The binder, a nanobody, covers a surface made mostly of loops on a (2Fe-2S) ferredoxin domain-containing protein from Nitrobacteraceae. One target loop presents nonpolar side chains followed by basic ones, and an acidic patch lies beside it.

Target sequence: MPAPHPPRADRPYMTIMPPQSSPTIARPKRPPPVLICGKCLSRIDDGKKLKQALKAELKQRAVADGGKRAKLVTTGCLGICPKRAVVTASAATLGRGEYVLMEDRKDVADAMAALMPEEEA

Starting nanobody: QVQLVQSGGGLVQAGGSLRLSCAASVRDYLILEMGWYRQAPGKQRELVADITKKGNTRYADSGKGRFTISRDNAKNTVYLQMNRLKPEDTAVYYCHAEVYGDGVEDAWGQGTQVTVSS

Folding the sequences together gives this model.
Amino acid sequence: MPAPHPPRADRPYMTIMPPQSSPTIARPKRPPPVLICGKCLSRIDDGKKLKQALKAELKQRAVADGGKRAKLVTTGCLGICPKRAVVTASAATLGRGEYVLMEDRKDVADAMAALMPEEEA
Amino acid sequence: QVQLVQSGGGLVQAGGSLRLSCAASVRDYLILEMGWYRQAPGKQRELVADITKKGNTRYADSGKGRFTISRDNAKNTVYLQMNRLKPEDTAVYYCHAEVYGDGVEDAWGQGTQVTVSS
């Protein structure tokens, strides 16, 4: 195989420009967080238990995968304010423009399947 | 646009039964909660029963044990079965839906009169 080509500076500038910079990027080993609306949680009867059940599922997924646990992050309004459901999101669902609504703890297993799909696609 | 079209209601003797129906016609809306409210002359509109998309129900004390709410999500239709009706159940009954389009909104049906004679 040929050796890598050296970099070339083939775009000269006619004027002095302010520094062009990229943001500093961090890449944590921990999976992206799962988001849960705090206001939604406060409106339902079993909000604390629902949050705890979701945390437990995230922990179990990490054990099954042999990896670090995704953090469950409580947020402000996510733009959907149902009266009797809790809005959640993940990197996977936000990538699809989707949010997962849960009414109570019985919804957590189905929600986990959407929030953190097991497929490696 | 959300339209709630009610059917059922009418005049019935005390002890009788009625079934109310309400079908939602929606475009580009998610229907979350559906239910029934009622308003008797001179009184405030009050909840009778509601039901979530997952089938979780809630009933006001006034109809508890006599009224049953159910929902057909495929038809976007909610039903209220009212048994052992009493004269104090006389009211205009309104279908309600909590819907999400550009935000969460409340939608209301046109109302239907239920009259229970003694």
């Amino acid at each position: 195989m040929p050796a890598p080509h050296p970099p070339r500076a083939d775009r000269p500038y006619m004027t002095i420009m302010p520094p062009q910079s990229s943001p500093t990027i961090a890449r944590p080993k921990r999976p992206p967080p799962v988001l849960i609306c705090g206001k939604c949680l406060s409106r339902i009867d079993d909000g604390k238990k629902l949050k705890q059940a979701l945390k437990a599922e995230l922990k179990q997924r990490a054990v099954a995968d042999g990896g670090k646990r995704a953090k469950l992050v409580t947020t402000g309004c996510l733009g959907i304010c149902p009266k009797r459901a809790v809005v959640t999101a993940s990197a996977a669902t936000l990538g699809r423009g989707e949010y997962v609504l849960m009414e109570d703890r019985k919804d957590v297993a189905d929600a986990m399947a959407a929030l953190m799909p097991e497929e490696e696609a | 646009q959300v339209q709630l079209v009610q059917s059922g209601g009418g005049l019935v003797q005390a002890g009788g039964s009625l079934r109310l129906s309400c079908a939602a016609s929606v475009r580009d809306y998610l229907i979350l909660e559906m239910g029934w409210y009622r308003q008797a002359p001179g009184k405030q509109r009050e909840l009778v029963a509601d039901i979530t998309k997952k089938g979780n129900t809630r009933y006001a004390d006034s109809g508890k044990g006599r009224f049953t709410i159910s929902r057909d999500n495929a038809k976007n239709t909610v039903y209220l079965q009212m048994n052992r009706l009493k004269p104090e159940d006389t009211a205009v009954y309104y279908c309600h839906a909590e819907v999400y389009g550009d935000g969460v909104e409340d939608a209301w049906g046109q109302g239907t009169q239920v009259t229970v004679s003694s």

All structures and changes in binding described here come from computation, and none has been measured. Residues are numbered sequentially along each chain, without an antibody numbering scheme. Each candidate is made from and compared with the parent, the best design so far, and its edits are dropped unless stated otherwise.

## Candidate 1: position 52

The edit p.Thr52Arg replaces a CDR2 threonine that rests against target Arg84 and Glu103 and hydrogen-bonds to the latter. Predicted affinity decreases. The nanobody can no longer be placed reliably, perhaps because a long, positive side chain fits poorly beside target Arg84.

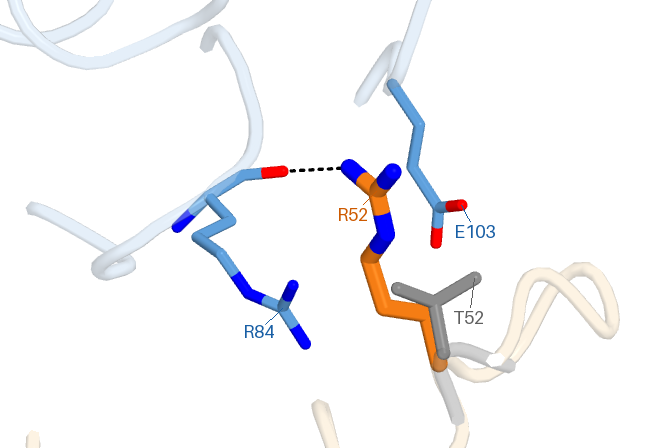
The site of p.Thr52Arg, with the old side chain in gray, the new one in orange, and target Arg84 and Glu103 in blue. The close-ups each come from a single predicted structure, whose polar contacts are dashed; the text follows the consensus of the predictions, so the two can differ.

## Candidate 2: position 32

In CDR1, p.Leu32Phe puts an aromatic ring where leucine lies against target Pro82. The modelled interface deteriorates, and no dependable binding pose emerges. Both side chains are nonpolar, so size or shape is the likelier problem.

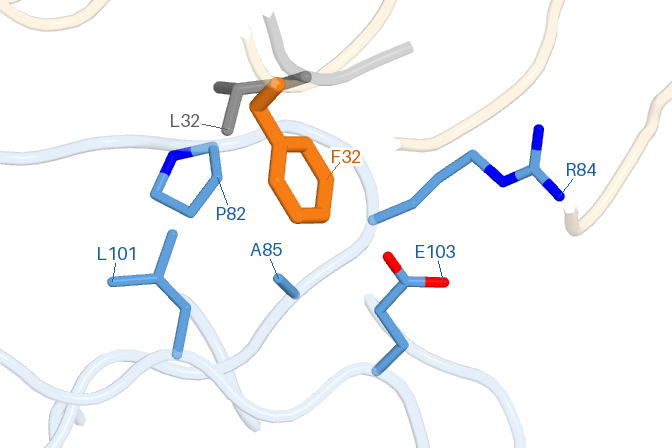
The edit p.Leu32Phe among target residues including Pro82, Arg84 and Leu101.

## Candidate 3: position 57

With p.Thr57Val, a CDR2 residue that only grazes target Arg84 trades its hydroxyl for a methyl group. Predicted affinity is essentially unchanged. Valine is just as peripheral, which probably explains why the swap matters so little.

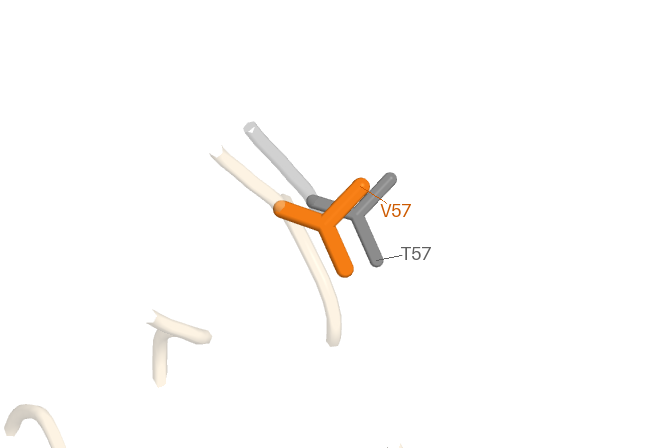
The edit p.Thr57Val, with no target residue near enough to draw.

## Candidate 4: position 106

The edit p.Asp106Trp removes a CDR3 aspartate that forms a salt bridge with target Lys83. Predicted affinity decreases, and the pose becomes uncertain. The lost charge pair, the bulk of tryptophan or both could be responsible.

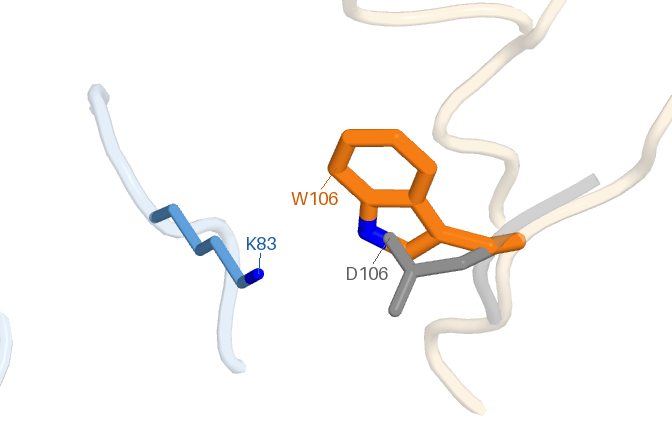
The edit p.Asp106Trp beside target Lys83.

## Candidate 5: position 100

Binder Tyr100 in CDR3 leans on target Ile80, and p.Tyr100Asp exchanges it for a short acid. The modelled interface deteriorates, leaving no reliable placement. A carboxylate is costly to strip of water and is probably a poor partner for isoleucine.

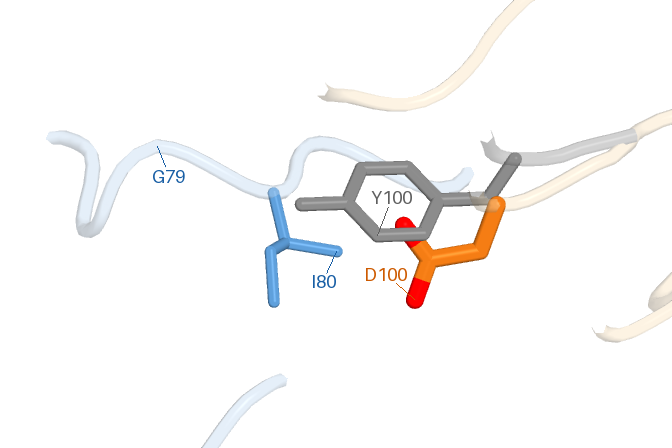
The edit p.Tyr100Asp near target Gly79 and Ile80.

## Candidate 6: position 98

In p.Glu98Leu, leucine replaces a CDR3 glutamate that lies along target Lys83 and hydrogen-bonds to its backbone. The result is a decrease in predicted affinity, with no trustworthy pose. Leucine's side chain cannot make that hydrogen bond, a plausible cause.

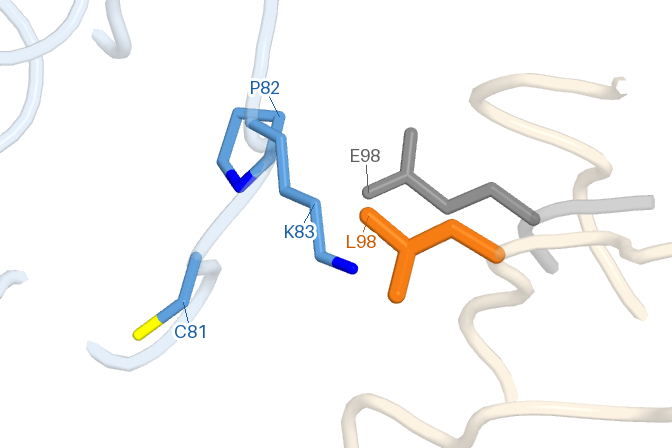
The edit p.Glu98Leu with target Cys81, Pro82 and Lys83.

## Candidate 7: positions 53 and 104

The pair p.Lys53Arg + p.Val104Leu alters marginal contacts: the lysine brushes target Glu103, and the valine brushes target Cys81 and Pro82. Predicted affinity increases, and this candidate becomes the parent.

Binder Arg53 makes a backbone hydrogen bond with target Glu103, while binder Leu104 extends its light contact to target Ile80. Either could help, and their contributions cannot be separated.

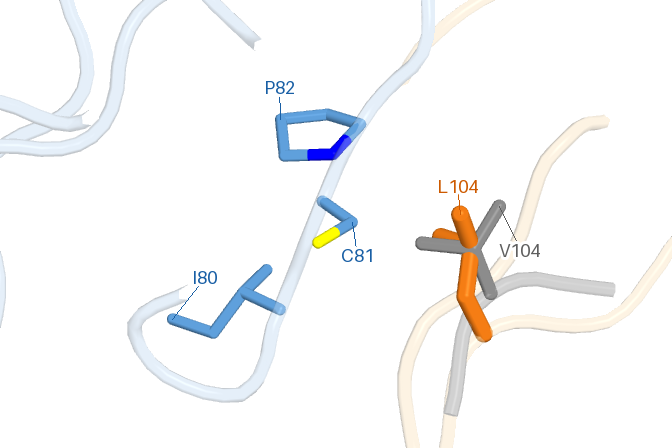
The edit p.Val104Leu beside target Ile80, Cys81 and Pro82.

## Candidate 8: position 56

The edit p.Asn56Met replaces a CDR2 amide that hydrogen-bonds to target Glu103 and Asp104. Predicted affinity holds about level, so the parent stays. Methionine only skims those residues and target Arg84. The lost bonds may bring little net benefit, as is common where water competes for the same partners.

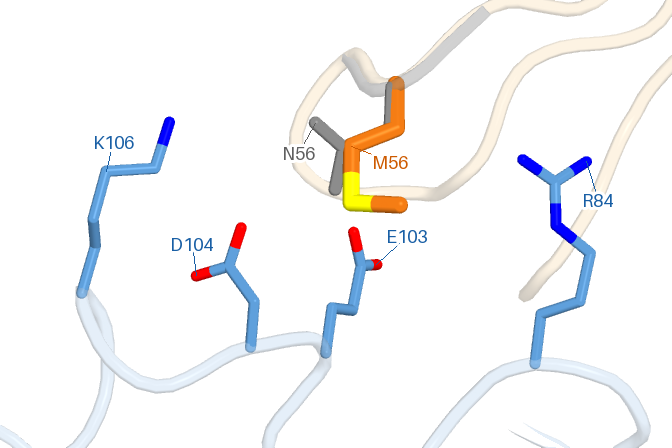
The edit p.Asn56Met with target Arg84, Glu103, Asp104 and Lys106.

## Candidate 9: positions 54 and 100

This candidate carries p.Lys54Met + p.Tyr100Ser. The lysine lies against target Glu103 and Asp107, with a backbone hydrogen bond to the first and a salt bridge to the second, while the tyrosine covers target Ile80. The modelled interface deteriorates severely, and no pose is convincing. Losing a charge pair and nonpolar packing together may be too much, though the share of each is unknown.

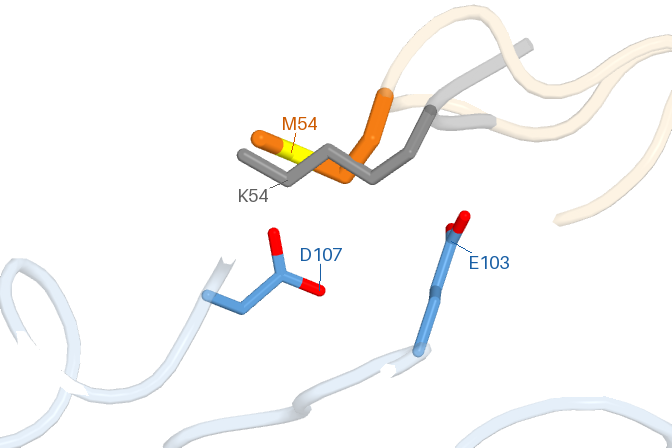
The edit p.Lys54Met facing target Glu103 and Asp107.

## Candidate 10: position 33

In CDR1, p.Glu33Leu replaces a glutamate that is salt-bridged to target Arg84. The modelled interface improves, and the edit is carried forward.

Leucine packs against target Lys83 and Arg84. Nearby, binder Leu32 reaches target Leu101, binder Asn56 gains a backbone hydrogen bond with target Arg84, and binder Arg58 settles against that same arginine. Lysine and arginine have hydrocarbon stems, and covering them may be worth more than the old salt bridge, especially as binder Asp50 still offers target Arg84 a countercharge.

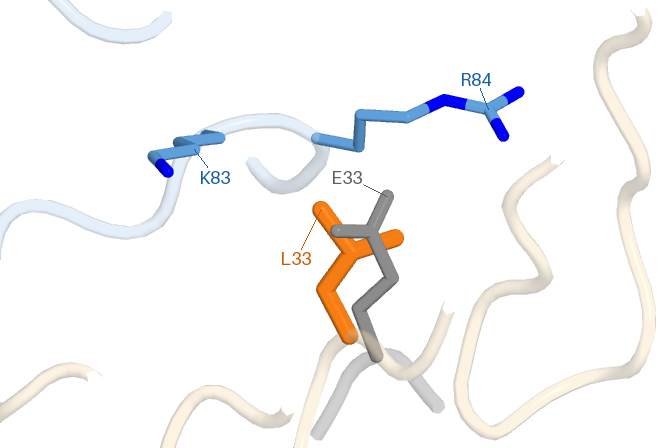
The edit p.Glu33Leu next to target Lys83 and Arg84.

## Candidate 11: positions 33 and 100

The edits p.Leu33Phe + p.Tyr100Leu change the leucine on target Lys83 and Arg84 and the tyrosine on target Ile80. Predicted affinity decreases.

Binder Leu100 still meets target Ile80, but binder Phe33 packs only against target Arg84. Binder Asn56 loses its backbone bond to that arginine, although binder Glu98 gains a salt bridge with target Lys83. The ring may fit the basic pair less well, but neither edit is isolated.

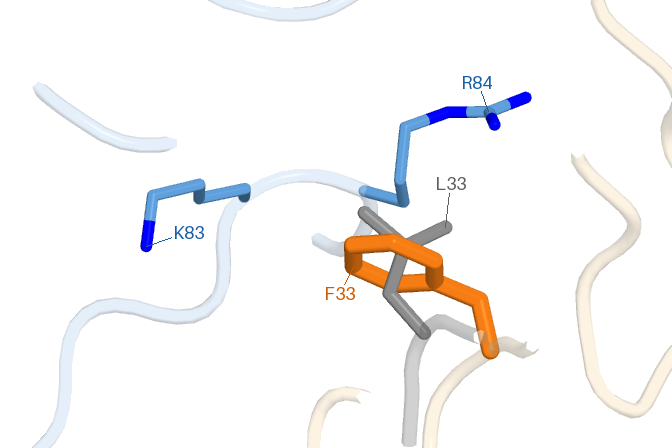
The edit p.Leu33Phe with target Lys83 and Arg84.

## Candidate 12: positions 52 and 104

Here p.Thr52Tyr + p.Leu104Val enlarges the threonine at target Arg84 and Glu103 and shortens the leucine that now rests on target Cys81 and Pro82. Predicted affinity decreases sharply, and the binder's placement is unresolved. Crowding by tyrosine would agree with the earlier arginine result, and the shorter valine may add to the loss.

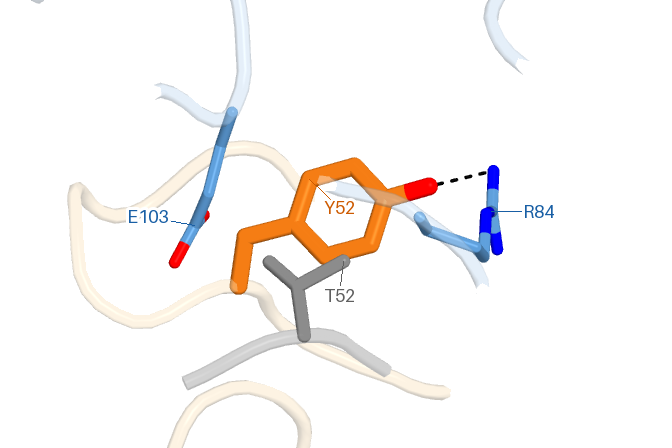
The edit p.Thr52Tyr near target Arg84 and Glu103.

## Candidate 13: position 50

The edit p.Asp50Pro takes away the CDR2 acid paired with target Arg84. The modelled interface deteriorates greatly.

Proline touches the arginine, but binder Asn56 loses its backbone bond to it, and binder Arg58 leaves it for a salt bridge with target Asp45. Binder Leu104 also comes off target Cys81. The arginine probably needs its countercharge, and proline may distort the binder's backbone as well.

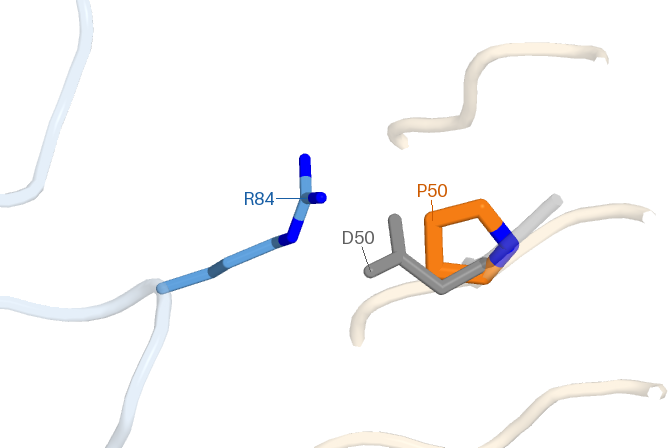
The edit p.Asp50Pro beside target Arg84.

## Candidate 14: positions 33 and 54

In p.Leu33Gln + p.Lys54Arg, the leucine on target Lys83 and Arg84 turns polar, and the lysine at target Glu103 and Asp107 becomes another base. Predicted affinity decreases.

Arginine reproduces the lysine's contacts, whereas glutamine trades packing for a hydrogen bond to target Arg84. Binder Leu104 also loses its packing against target Cys81 and Pro82. Reduced nonpolar contact is a likely cause, though either edit could contribute.

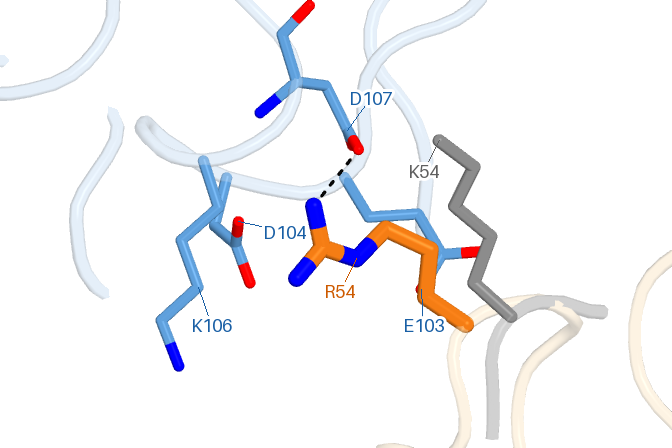
The edit p.Lys54Arg with target Glu103, Asp104, Lys106 and Asp107.

## Candidate 15: positions 33 and 106

The pair p.Leu33Ile + p.Asp106Met reshapes the side chain covering target Lys83 and Arg84 and removes the acid paired with that lysine. The modelled interface deteriorates.

Isoleucine packs only against target Arg84, and methionine scarcely reaches target Lys83. Binder Arg58 slips off target Arg84, and binder Leu104 off target Cys81 and Pro82. Both edits reduce contact with the lysine, which may loosen the fit around it.

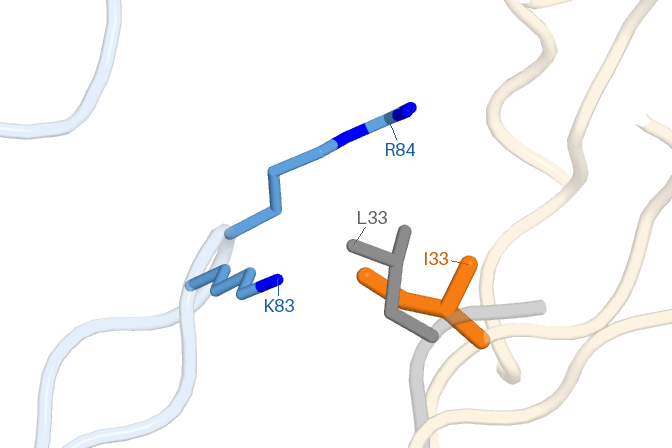
The edit p.Leu33Ile facing target Lys83 and Arg84.

## Candidate 16: positions 32 and 52

The edits p.Leu32Tyr + p.Thr52Asp replace the leucine on target Leu101 and the threonine at target Arg84 and Glu103. A large decrease in predicted affinity follows, with no credible pose. Aspartate may be repelled by target Glu103, and tyrosine may be too bulky, as phenylalanine seems to be at the same position.

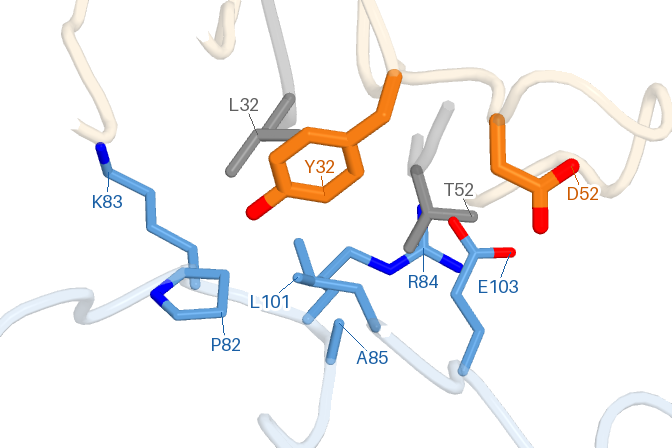
The edits p.Leu32Tyr + p.Thr52Asp amid target residues including Pro82, Arg84, Leu101 and Glu103.

## Candidate 17: positions 52 and 98

With p.Thr52Leu + p.Glu98Leu, leucines replace the threonine hydrogen-bonded to target Glu103 and the glutamate that touches target Pro82 and bonds to the backbone of target Lys83. The modelled interface deteriorates steeply, and the pose is in doubt. The edit at position 98 is already unfavorable alone in an earlier parent, and removing the threonine's hydroxyl probably compounds the loss.

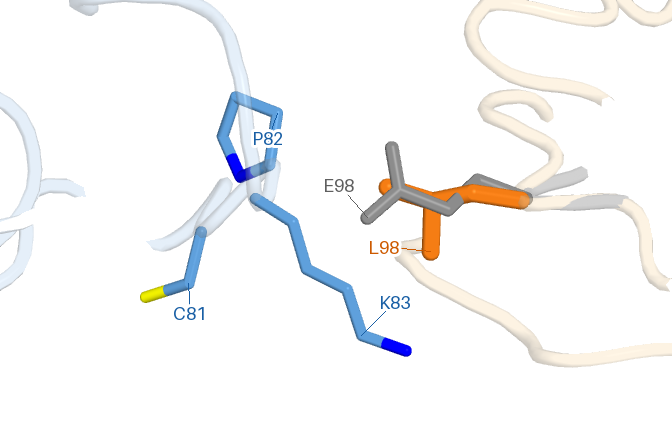
The edit p.Glu98Leu, laid onto the earlier design's pose, with target Cys81, Pro82 and Lys83.

## Candidate 18: position 100

The edit p.Tyr100Ile swaps the aromatic ring on target Ile80 for a branched aliphatic side chain. Predicted affinity increases, making this the new parent.

Isoleucine keeps the contact with target Ile80, while binder Asn56 loses its hydrogen bond to target Asp104 and binder Leu104 its packing against target Cys81. These contacts do not explain the gain, though a better match of nonpolar shapes is possible.

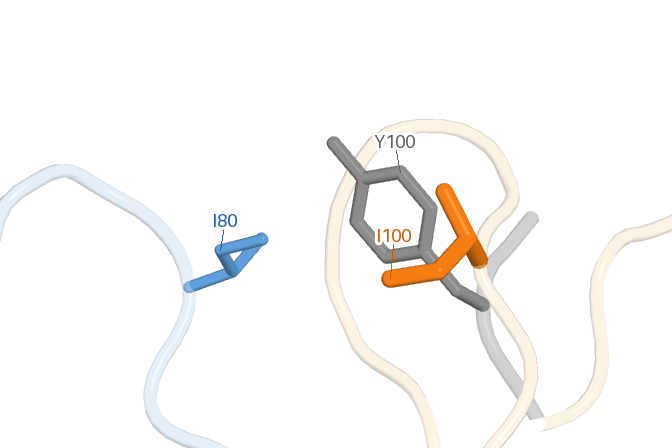
The edit p.Tyr100Ile beside target Ile80.

## Candidate 19: positions 103 and 104

In CDR3, p.Gly103Arg + p.Leu104Val changes a glycine that just reaches target Ile80 and the leucine now lying on target Ile80 and Pro82. Predicted affinity decreases greatly.

Arginine only grazes target Gly79 and Ile80, and valine packs against target Ile80 and Cys81, leaving Pro82. The binder loop may need glycine's flexibility, leucine's reach or both.

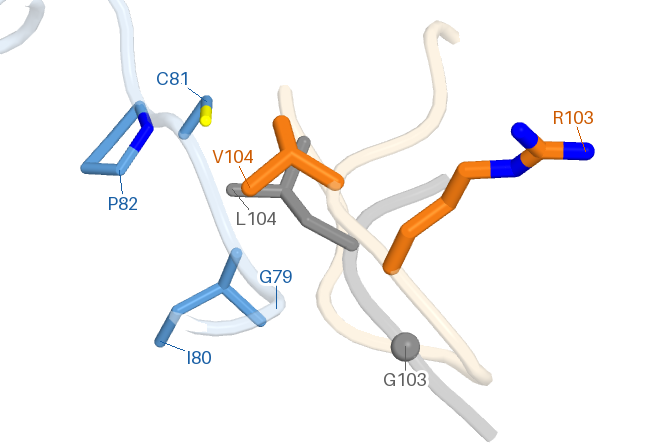
The edits p.Gly103Arg + p.Leu104Val with target Gly79, Ile80, Cys81 and Pro82.

## The resulting design

Candidate 18 is the best overall, carrying p.Glu33Leu + p.Lys53Arg + p.Tyr100Ile + p.Val104Leu. Its predicted affinity is far higher than that of the starting nanobody, and its interface is modelled with confidence.

Final sequence: QVQLVQSGGGLVQAGGSLRLSCAASVRDYLILLMGWYRQAPGKQRELVADITRKGNTRYADSGKGRFTISRDNAKNTVYLQMNRLKPEDTAVYYCHAEVIGDGLEDAWGQGTQVTVSS

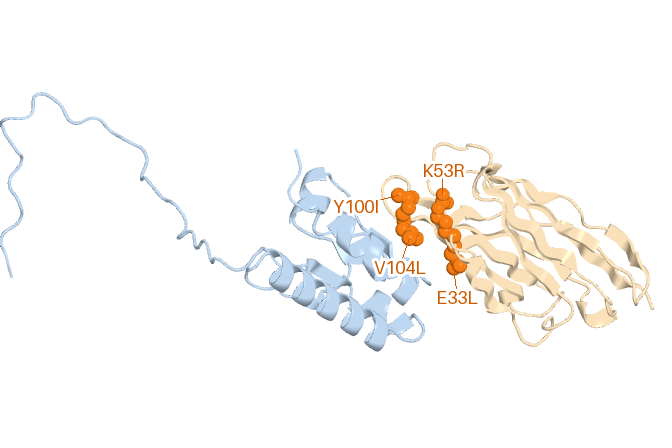
The whole final complex, with the target in pale blue, the binder in pale orange and the side chains that differ from the start as orange spheres.

## What this target wants from a binder

The predictions favor medium-sized aliphatic side chains over the target's nonpolar residues: binder Ile100 on target Ile80, binder Leu104 on target Ile80 and Pro82, and binder Leu32 on target Pro82 and Leu101.

At target Lys83 and Arg84, they favor a mix of packing and polar partners. Binder Leu33 covers the side chains, binder Asp50 pairs with the arginine, and binder Glu98 bonds to the lysine's backbone. Binder Asp106 also seems worth keeping, although its salt bridge is not among the final contacts.

At the acidic patch, they favor the small hydroxyl side chain of binder Thr52 against target Glu103, backbone hydrogen bonds to that glutamate from binder positions 53 and 54, and a positive charge at binder position 54 facing target Asp107. Binder positions 56 and 57 tolerate the edits tried.

On the binder, the predictions argue against aromatic rings at position 32, replacing Thr52, proline at 50, leucine at 98, tryptophan at 106 and small polar residues at 100. Phenylalanine, glutamine or isoleucine at 33, methionine at 54 or 106, arginine at 103 and a return to valine at 104 also look unfavorable, with less certainty because each is seen only alongside another edit.